Biochemist: A phenylalanine on one of the target's strands sits at the heart of this site, with helix and loop residues nearby. The target is a STAS domain-containing protein from Synechococcaceae, and the binder is a 69-residue minibinder.

Target sequence: MGRNDADASKKDGGSMRESHNSGISITKVQGILLVTMQPDLDSDQFRDLTTLLGEKVAKDRPKAVVLDFSTVQLLSHSEYERIYSMLLSLHLLGPQVAISNLCREVVLYLAESEAIHPEIRFFLGIEDAMQHFSAEGASSHGR

Starting binder: NSNMTPEEKIKELERLGKKLKINLADIKALKKRLKKAKSDDEKDKTAYALINTKGEAVQTIQQMIEVAQ

The predicted pose of the binder on its target:
Amino acid sequence: MGRNDADASKKDGGSMRESHNSGISITKVQGILLVTMQPDLDSDQFRDLTTLLGEKVAKDRPKAVVLDFSTVQLLSHSEYERIYSMLLSLHLLGPQVAISNLCREVVLYLAESEAIHPEIRFFLGIEDAMQHFSAEGASSHGR
Amino acid sequence: NSNMTPEEKIKELERLGKKLKINLADIKALKKRLKKAKSDDEKDKTAYALINTKGEAVQTIQQMIEVAQ
Repeated sequence: MGRNDADASKKDGGSMRESHNSGISITKVQGILLVTMQPDLDSDQFRDLTTLLGEKVAKDRPKAVVLDFSTVQLLSHSEYERIYSMLLSLHLLGPQVAISNLCREVVLYLAESEAIHPEIRFFLGIEDAMQHFSAEGASSHGR
Repeated sequence: NSNMTPEEKIKELERLGKKLKINLADIKALKKRLKKAKSDDEKDKTAYALINTKGEAVQTIQQMIEVAQ
């Protein structure tokens, strides 16, 4: 019963990435790229996302990229390592990088571990991240 | 940065040194609070603060290295 051909004529949420990642939302607000993550991404989907975000960063030159994990309840250590590598790659292009709503087990693990990730800022929610990066852009010259 | 005098470098290193002392004190206090936290909400808030403060301390050290050249 579910023929999905009729839905291709309207652009909702997912933009134009029909062949790569379904359900990931990328929105630019006040110079910040907000990326709403989806659970259970495989390695090919992470690679495609990294490429897509790298292209958007190069084109749009945002001041920050924020990955929001509000929809992700579980994240393996290997998945976190892929996210960390992706964020480091994006950071090298210029923007600040951050994570919001990271699941509790990973946050507690990071807080107790000896690993320190100074390139990445962590926020409880999107609003905290937006306030942080909007205030820096408004009060400083951003160099 | 590009042409700081030696006197300016010393003053900036003193400022960064004070900042680092604050970062380290905050890390110590946050580690204590995390161990004592009883609710999941308090644990989460404290863990986020601890992760970020550790990162700030490393950034302060990196800035000190850049000033010292």

How do they fit together?

Structural biologist: Every structure and binding outcome here is a prediction, with no affinity measurement behind it. The binder's second helix lies across the site, where its Tyr48, Ile51 and Asn52 meet that phenylalanine, the target's Phe122. Binder acids pair with the target's Arg104 and Arg121 on either side. Each trial is built on and compared with the best design so far, the incumbent.

Biochemist: What does the first trial, Gln59Ala, do?

Structural biologist: The binder's Gln59 rests against the target's Pro118 and hydrogen-bonds to its backbone. Predicted affinity is essentially unchanged. Alanine only grazes the proline, so that hydrogen bond seems dispensable. The starting design remains the incumbent.

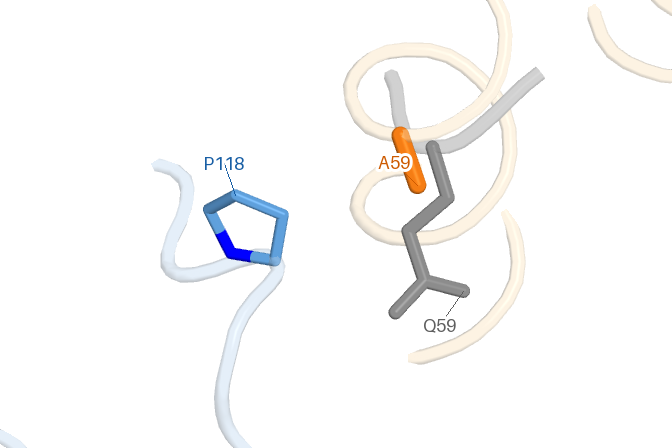
Gln59Ala beside Pro118, with the old side chain in gray, the new one in orange and target residues in blue. Throughout, dashed lines are the polar contacts of just the one model drawn; the discussion ignores those that don't recur across predictions.

Biochemist: What about Tyr48Asp/Glu56Gly/Val58Pro?

Structural biologist: Tyr48 hydrogen-bonds to the backbone of the target's Leu102 and touches its Val107, Phe122, Phe123 and Leu124. Glu56 pairs with the target's Arg121, and Val58 lies against its Ile116 and Pro118. This variant is predicted to bind far worse, and it cannot be placed on the target reliably. A charge in a hydrophobic patch, a lost salt bridge and helix disruption by glycine and proline are all plausible causes, but the trial cannot separate them.

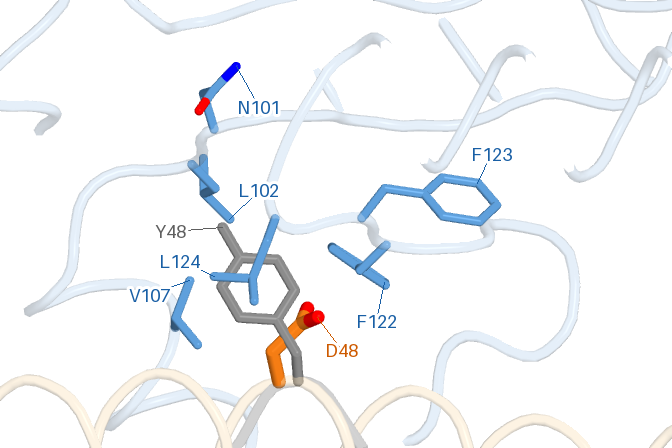
Tyr48Asp, overlaid on the incumbent's pose, with Leu102, Val107, Phe122, Phe123 and Leu124.

Biochemist: And Ser39Gly/Asp40Gly/Lys45Ala?

Structural biologist: Ser39, in a binder loop, has no lasting target contact. Asp40 forms a salt bridge with the target's Arg104, and Lys45 brushes its Leu124. Computed binding stays about level, so the incumbent stands. Both glycines skim Arg104, Ala45 is out of reach, and the binder's Lys43 now meets the target's Leu108. The Asp40 bridge looks expendable, though the changes could offset one another.

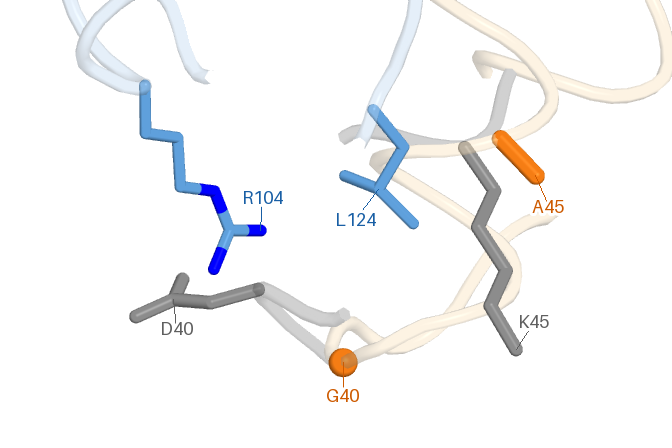
Asp40Gly and Lys45Ala with Arg104 and Leu124.

Biochemist: What does Leu34Gln do in the binder's first helix?

Structural biologist: Leu34 lightly touches Leu108, Ala111 and Glu112 on the target's helix. The calculation shows no real preference. Glutamine still brushes Leu108 and Ala111, which suggests leucine has little hydrophobic contact to lose.

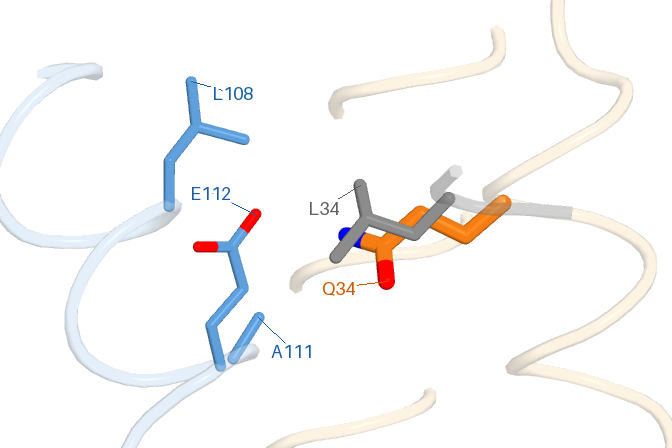
Leu34Gln facing Leu108, Ala111 and Glu112.

Biochemist: And Leu34Ala?

Structural biologist: This trims back the same lightly engaged leucine, and predicted affinity again holds steady. Alanine makes no persistent contact, while the binder's Asn52 gains one with the target's Arg121. Leucine apparently contributes little here, and neither replacement is kept.

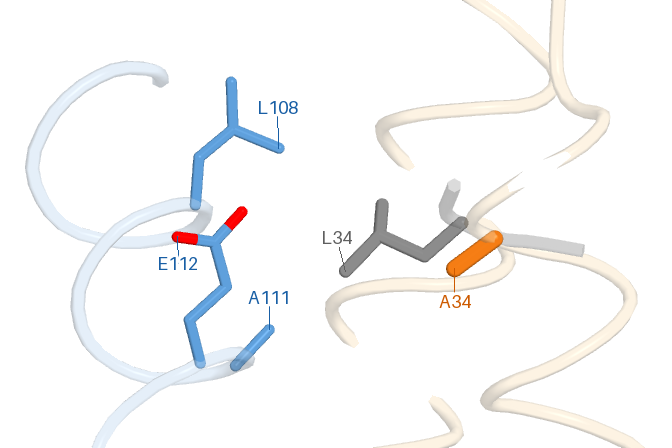
Leu34Ala with Leu108, Ala111 and Glu112.

Biochemist: How does Glu56Asp fare?

Structural biologist: Glu56 makes the salt bridge to Arg121 on the target's strand. The mutation is expected to enhance affinity, and this variant becomes the incumbent. Aspartate makes the same bridge, so the contacts don't explain the gain. Possibly a shorter side chain gives up less freedom on pairing.

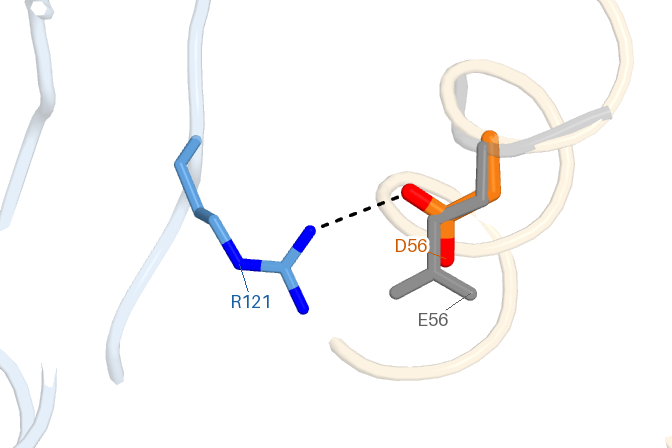
Glu56Asp next to Arg121.

Biochemist: What about the same swap further along, Glu66Asp?

Structural biologist: Glu66 pairs with Arg143, the target's last residue. Computed binding hardly moves, and the mutation is not kept. Aspartate loses the bridge, so this peripheral pairing probably counts for little.

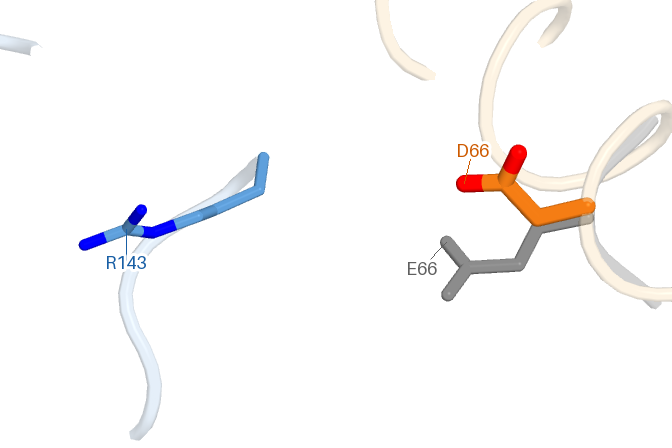
Glu66Asp with Arg143.

Biochemist: And Glu66Ala?

Structural biologist: That removes the charge facing Arg143 altogether. The variant is predicted to bind about as well as the incumbent, which stays. Alanine has no regular contact either, consistent with a chain end too mobile to offer much grip.

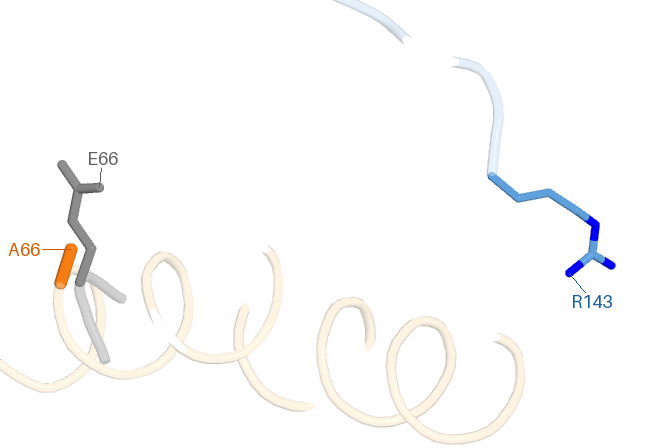
Glu66Ala with Arg143.

Biochemist: What happens with Asp44Ile?

Structural biologist: Asp44, like Asp40, forms a salt bridge with the target's Arg104. Predicted affinity is higher, and the mutation joins Asp56 in a new incumbent. Isoleucine lies against Arg104 and Leu108, and the binder's Lys43 also reaches Leu108. Arginine has a hydrocarbon stem beneath its charged tip, and covering that stem and the nearby leucine may be worth more than another acid.

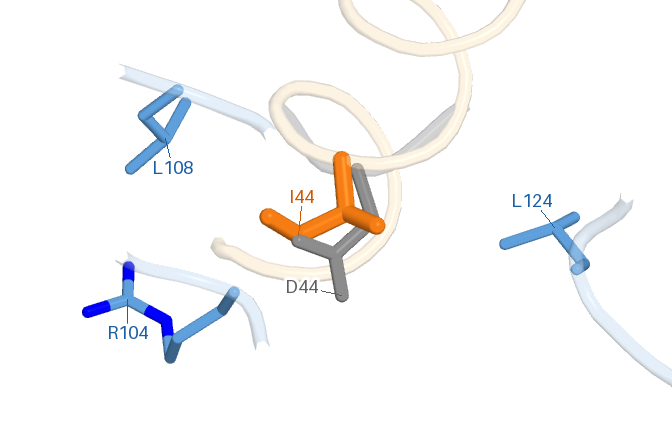
Asp44Ile among Arg104, Leu108 and Leu124.

Biochemist: Next is Asn1Ser/Lys45Glu/Gln62Ile. What do those positions do?

Structural biologist: Asn1 makes no regular contact, Lys45 now leans on the target's Leu124, and Gln62 grazes its Pro118. The calculation neither favors nor disfavors the set, so it is dropped. Glu45 only brushes Leu124, and Ser1 and Ile62 don't engage the target. These look like tolerant positions at or beyond the rim.

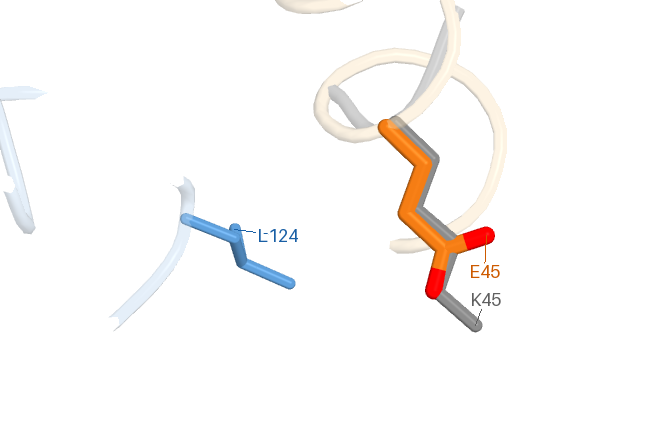
Lys45Glu beside Leu124.

Biochemist: What about Leu34Tyr/Lys54Leu/Gln63Asp?

Structural biologist: Leu34 grazes the target's Leu108 and Ala111. Lys54 hydrogen-bonds to the backbone of its Ala111 and Ser113 and touches Ile116, while Gln63 has no lasting contact. Computed binding goes up, and all three mutations enter the incumbent.

Tyr34 settles against Leu108, Ala111 and Glu112, hydrogen-bonding to the last. Leu54 rests on the target's Glu114, which the binder's Lys31 now contacts through a salt bridge, and Asp63 stays unengaged. Meanwhile the binder's Ile44 loses Leu108, Ile51 loses Val107, and Gln59 loses its hydrogen bond to Pro118. Fuller involvement of the first helix may outweigh those losses, but no single mutation can take the credit.

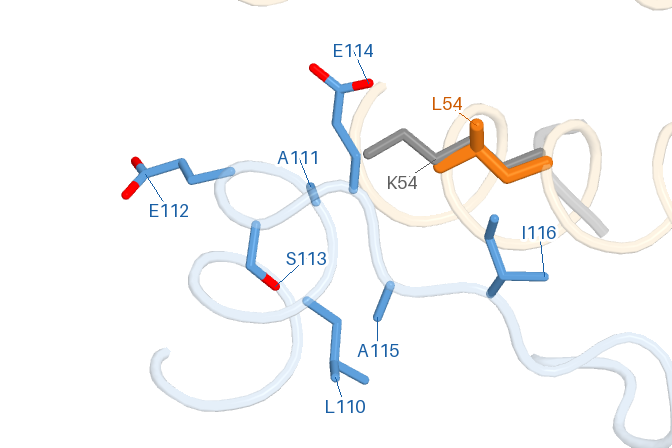
Lys54Leu along the target stretch from Leu110 to Ile116.

Biochemist: What does Thr53Ile do?

Structural biologist: Thr53 has no consistent partner on the target. Predicted affinity is much the same, and the incumbent stays. Isoleucine finds no partner either, so its extra hydrocarbon probably goes unused. Elsewhere, Lys31 keeps its bridge to the target's Glu114 but no longer nestles against it, and Leu50 slips off the target's Ala111.

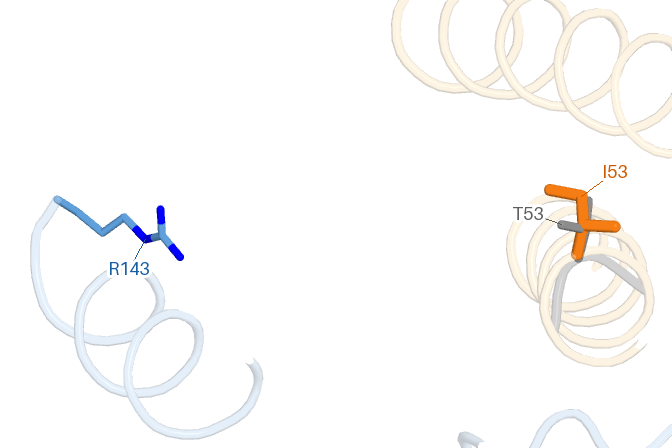
Thr53Ile with Arg143.

Biochemist: And Ala47Arg?

Structural biologist: Ala47 faces the target's Val107, Leu108 and Ala111, touching them only lightly. The mutation is strongly disfavored by the calculation, and no dependable bound arrangement emerges. The likely reason is that the helices approach closely here, leaving a long, charged side chain little room and hydrophobic neighbors. Light contact need not mean spare space.

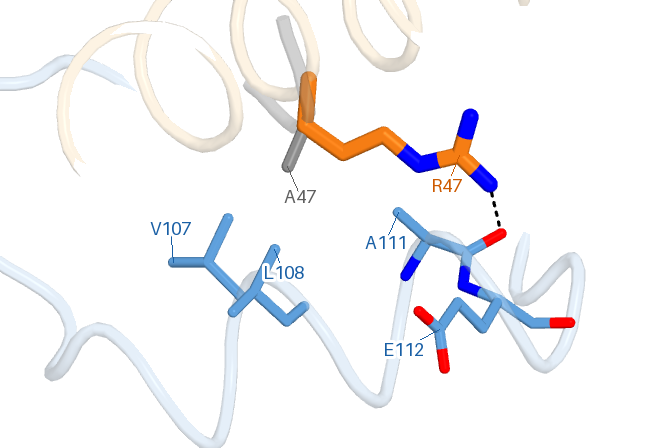
Ala47Arg facing Val107, Leu108, Ala111 and Glu112.

Biochemist: How does Lys31Val fare?

Structural biologist: Lys31 lies along the target's Glu114 and forms a salt bridge with it. Computed binding goes down sharply, so lysine stays. Valine scarcely reaches the glutamate, and Ile44 regaining the target's Leu108 does not compensate. This lone mutation suggests that lysine's length and positive charge matter here.

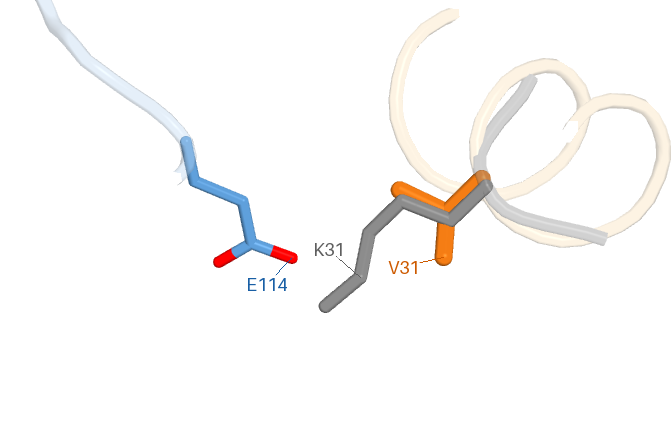
Lys31Val next to Glu114.

Biochemist: What about Lys31Tyr/Lys43Ala/Leu54Asp?

Structural biologist: Lys31 and Leu54 both meet the target's Glu114, and Lys43 rests on its Leu108. Predicted affinity is much lower, and the set is discarded. Tyr31 has no stable contact, Ala43 just skims Leu108, Asp54 lies against the target's Ile116, and Leu50 loses Ala111. Removing Lys31 could be enough, judging by the valine result, but an acid near Glu114 and the shortened side chain at 43 may contribute.

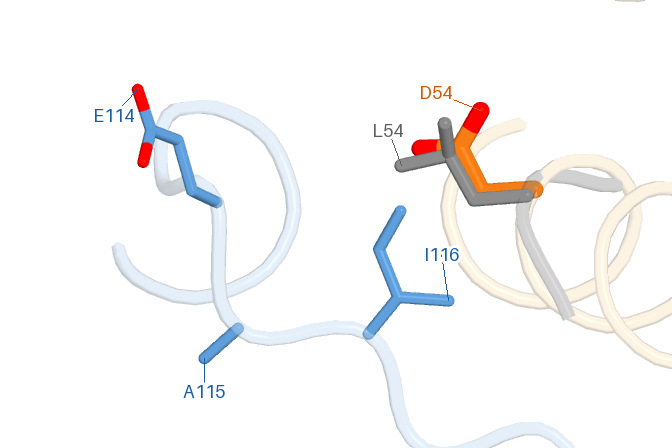
Leu54Asp with Glu114, Ala115 and Ile116.

Biochemist: And Asp26Gln/Lys45Trp/Asn52Gly?

Structural biologist: Asp26 doesn't engage the target, and Lys45 touches its Leu124. Asn52 sits against the target's Phe122 and hydrogen-bonds to its backbone. These mutations are expected to reduce affinity greatly, so the incumbent stands. Gln26 and Gly52 make no lasting contact, Trp45 merely brushes Leu124, and Asp56 loses its bridge to Arg121. I suspect the glycine, which removes a hydrogen bond to the strand and may loosen the helix. It is not tested alone, though, and the bulky tryptophan could also interfere.

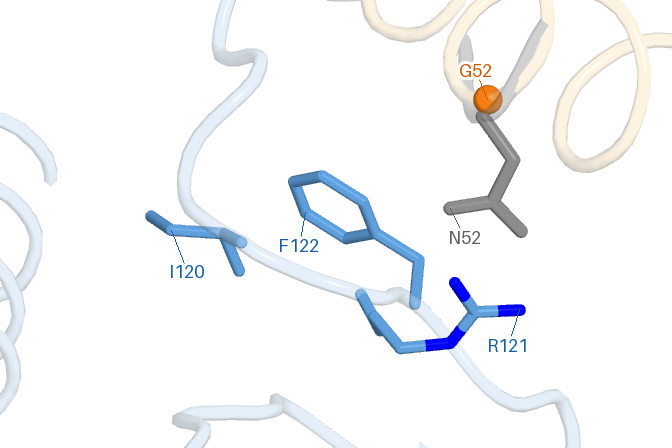
Asn52Gly beside Ile120, Arg121 and Phe122.

Biochemist: What does Asp40Gly do by itself?

Structural biologist: Asp40 provides the remaining salt bridge to the target's Arg104. Computed binding shows no clear change, and aspartate stays. Glycine hydrogen-bonds to Arg104 through its own backbone, and Ile44 regains the target's Leu108. Those contacts may make up for the bridge, in keeping with the earlier trial containing this mutation.

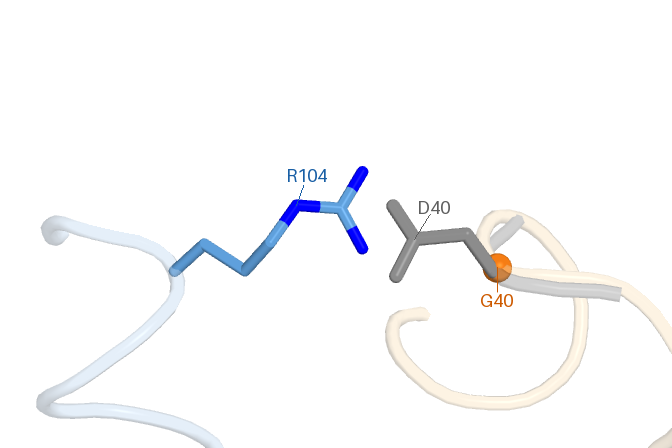
Asp40Gly with Arg104.

Biochemist: What about Tyr48Leu?

Structural biologist: Tyr48 still spans the target's Val107, Phe122, Phe123 and Leu124, with its hydrogen bond to the Leu102 backbone. The variant is predicted to bind comparably and is not adopted. Leucine keeps only Val107 and Leu124, but the binder's Ile44 and Ile51 recover Leu108 and Val107, respectively. Lys31 fits less snugly against Glu114, and Leu50 leaves Ala111. A smaller hydrophobic residue seems to suffice when its neighbors adjust, so the tyrosine's hydrogen bond looks optional.

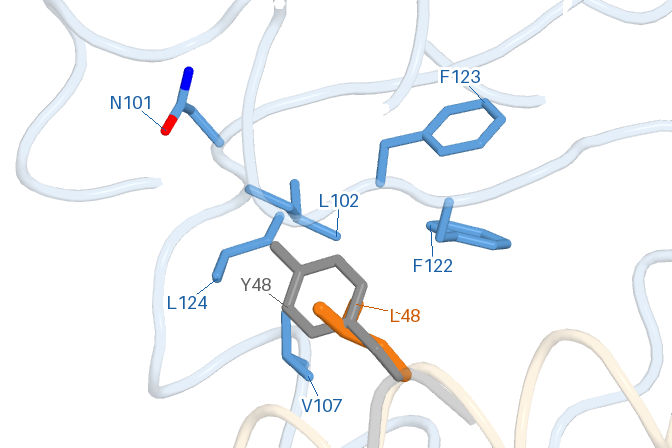
Tyr48Leu with Leu102, Val107, Phe122, Phe123 and Leu124.

Biochemist: And Leu50Ile?

Structural biologist: Leu50 rests on the target's Ala111. Predicted affinity is practically level, leaving the incumbent in place. Isoleucine keeps that contact, while the binder's Ala47 gains the target's Val107 and Tyr34 loses Ala111. It looks like an even exchange between similar side chains.

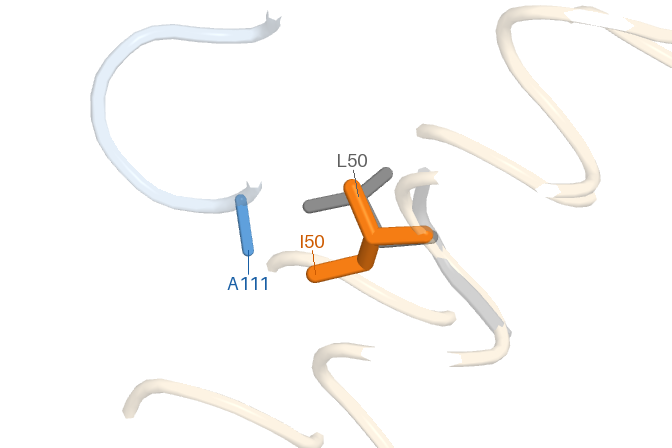
Leu50Ile against Ala111.

Biochemist: Which design comes out best overall?

Structural biologist: The one carrying Leu34Tyr/Asp44Ile/Lys54Leu/Glu56Asp/Gln63Asp. It is predicted to bind far better than the starting design, and its interface is modelled with confidence.

Final binder: NSNMTPEEKIKELERLGKKLKINLADIKALKKRYKKAKSDDEKIKTAYALINTLGDAVQTIQDMIEVAQ

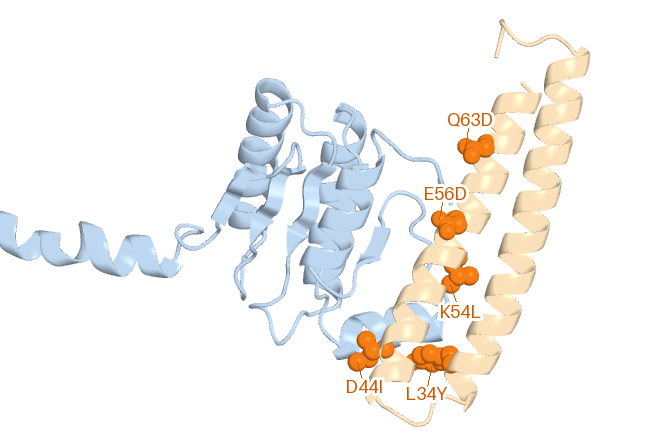
The whole final complex, with the target in pale blue, the binder in pale orange and side chains that differ from the start as orange spheres.

Biochemist: So what does this target want from a binder?

Structural biologist: The predictions favor a hydrophobic center with well-placed charges around it. Tyrosine or leucine at binder position 48 covers the target's Val107 and Leu124, and leucine or isoleucine at 50 meets Ala111. Ile51 sits on the target's Leu110, Ala111 and Phe122, and Val58 on Ile116 and Pro118, though neither is tested alone. Asn52 looks worth keeping for its hydrogen bond to the Phe122 backbone.

Around that center, the calculation prefers lysine to valine at 31 opposite Glu114, aspartate to glutamate at 56 opposite Arg121, and isoleucine to aspartate at 44 beside Arg104. Tyr34 and Leu54 are favored as part of a set with Asp63. The salt bridges from binder positions 40 and 66 and the hydrogen bond from 59 appear dispensable.

The clearest things to avoid are a large, charged residue in place of Ala47 and the loss of Lys31. Acids at 48 or 54, and glycine or proline in the middle of the binding helix, are also suspect, although that evidence comes only from combined mutations.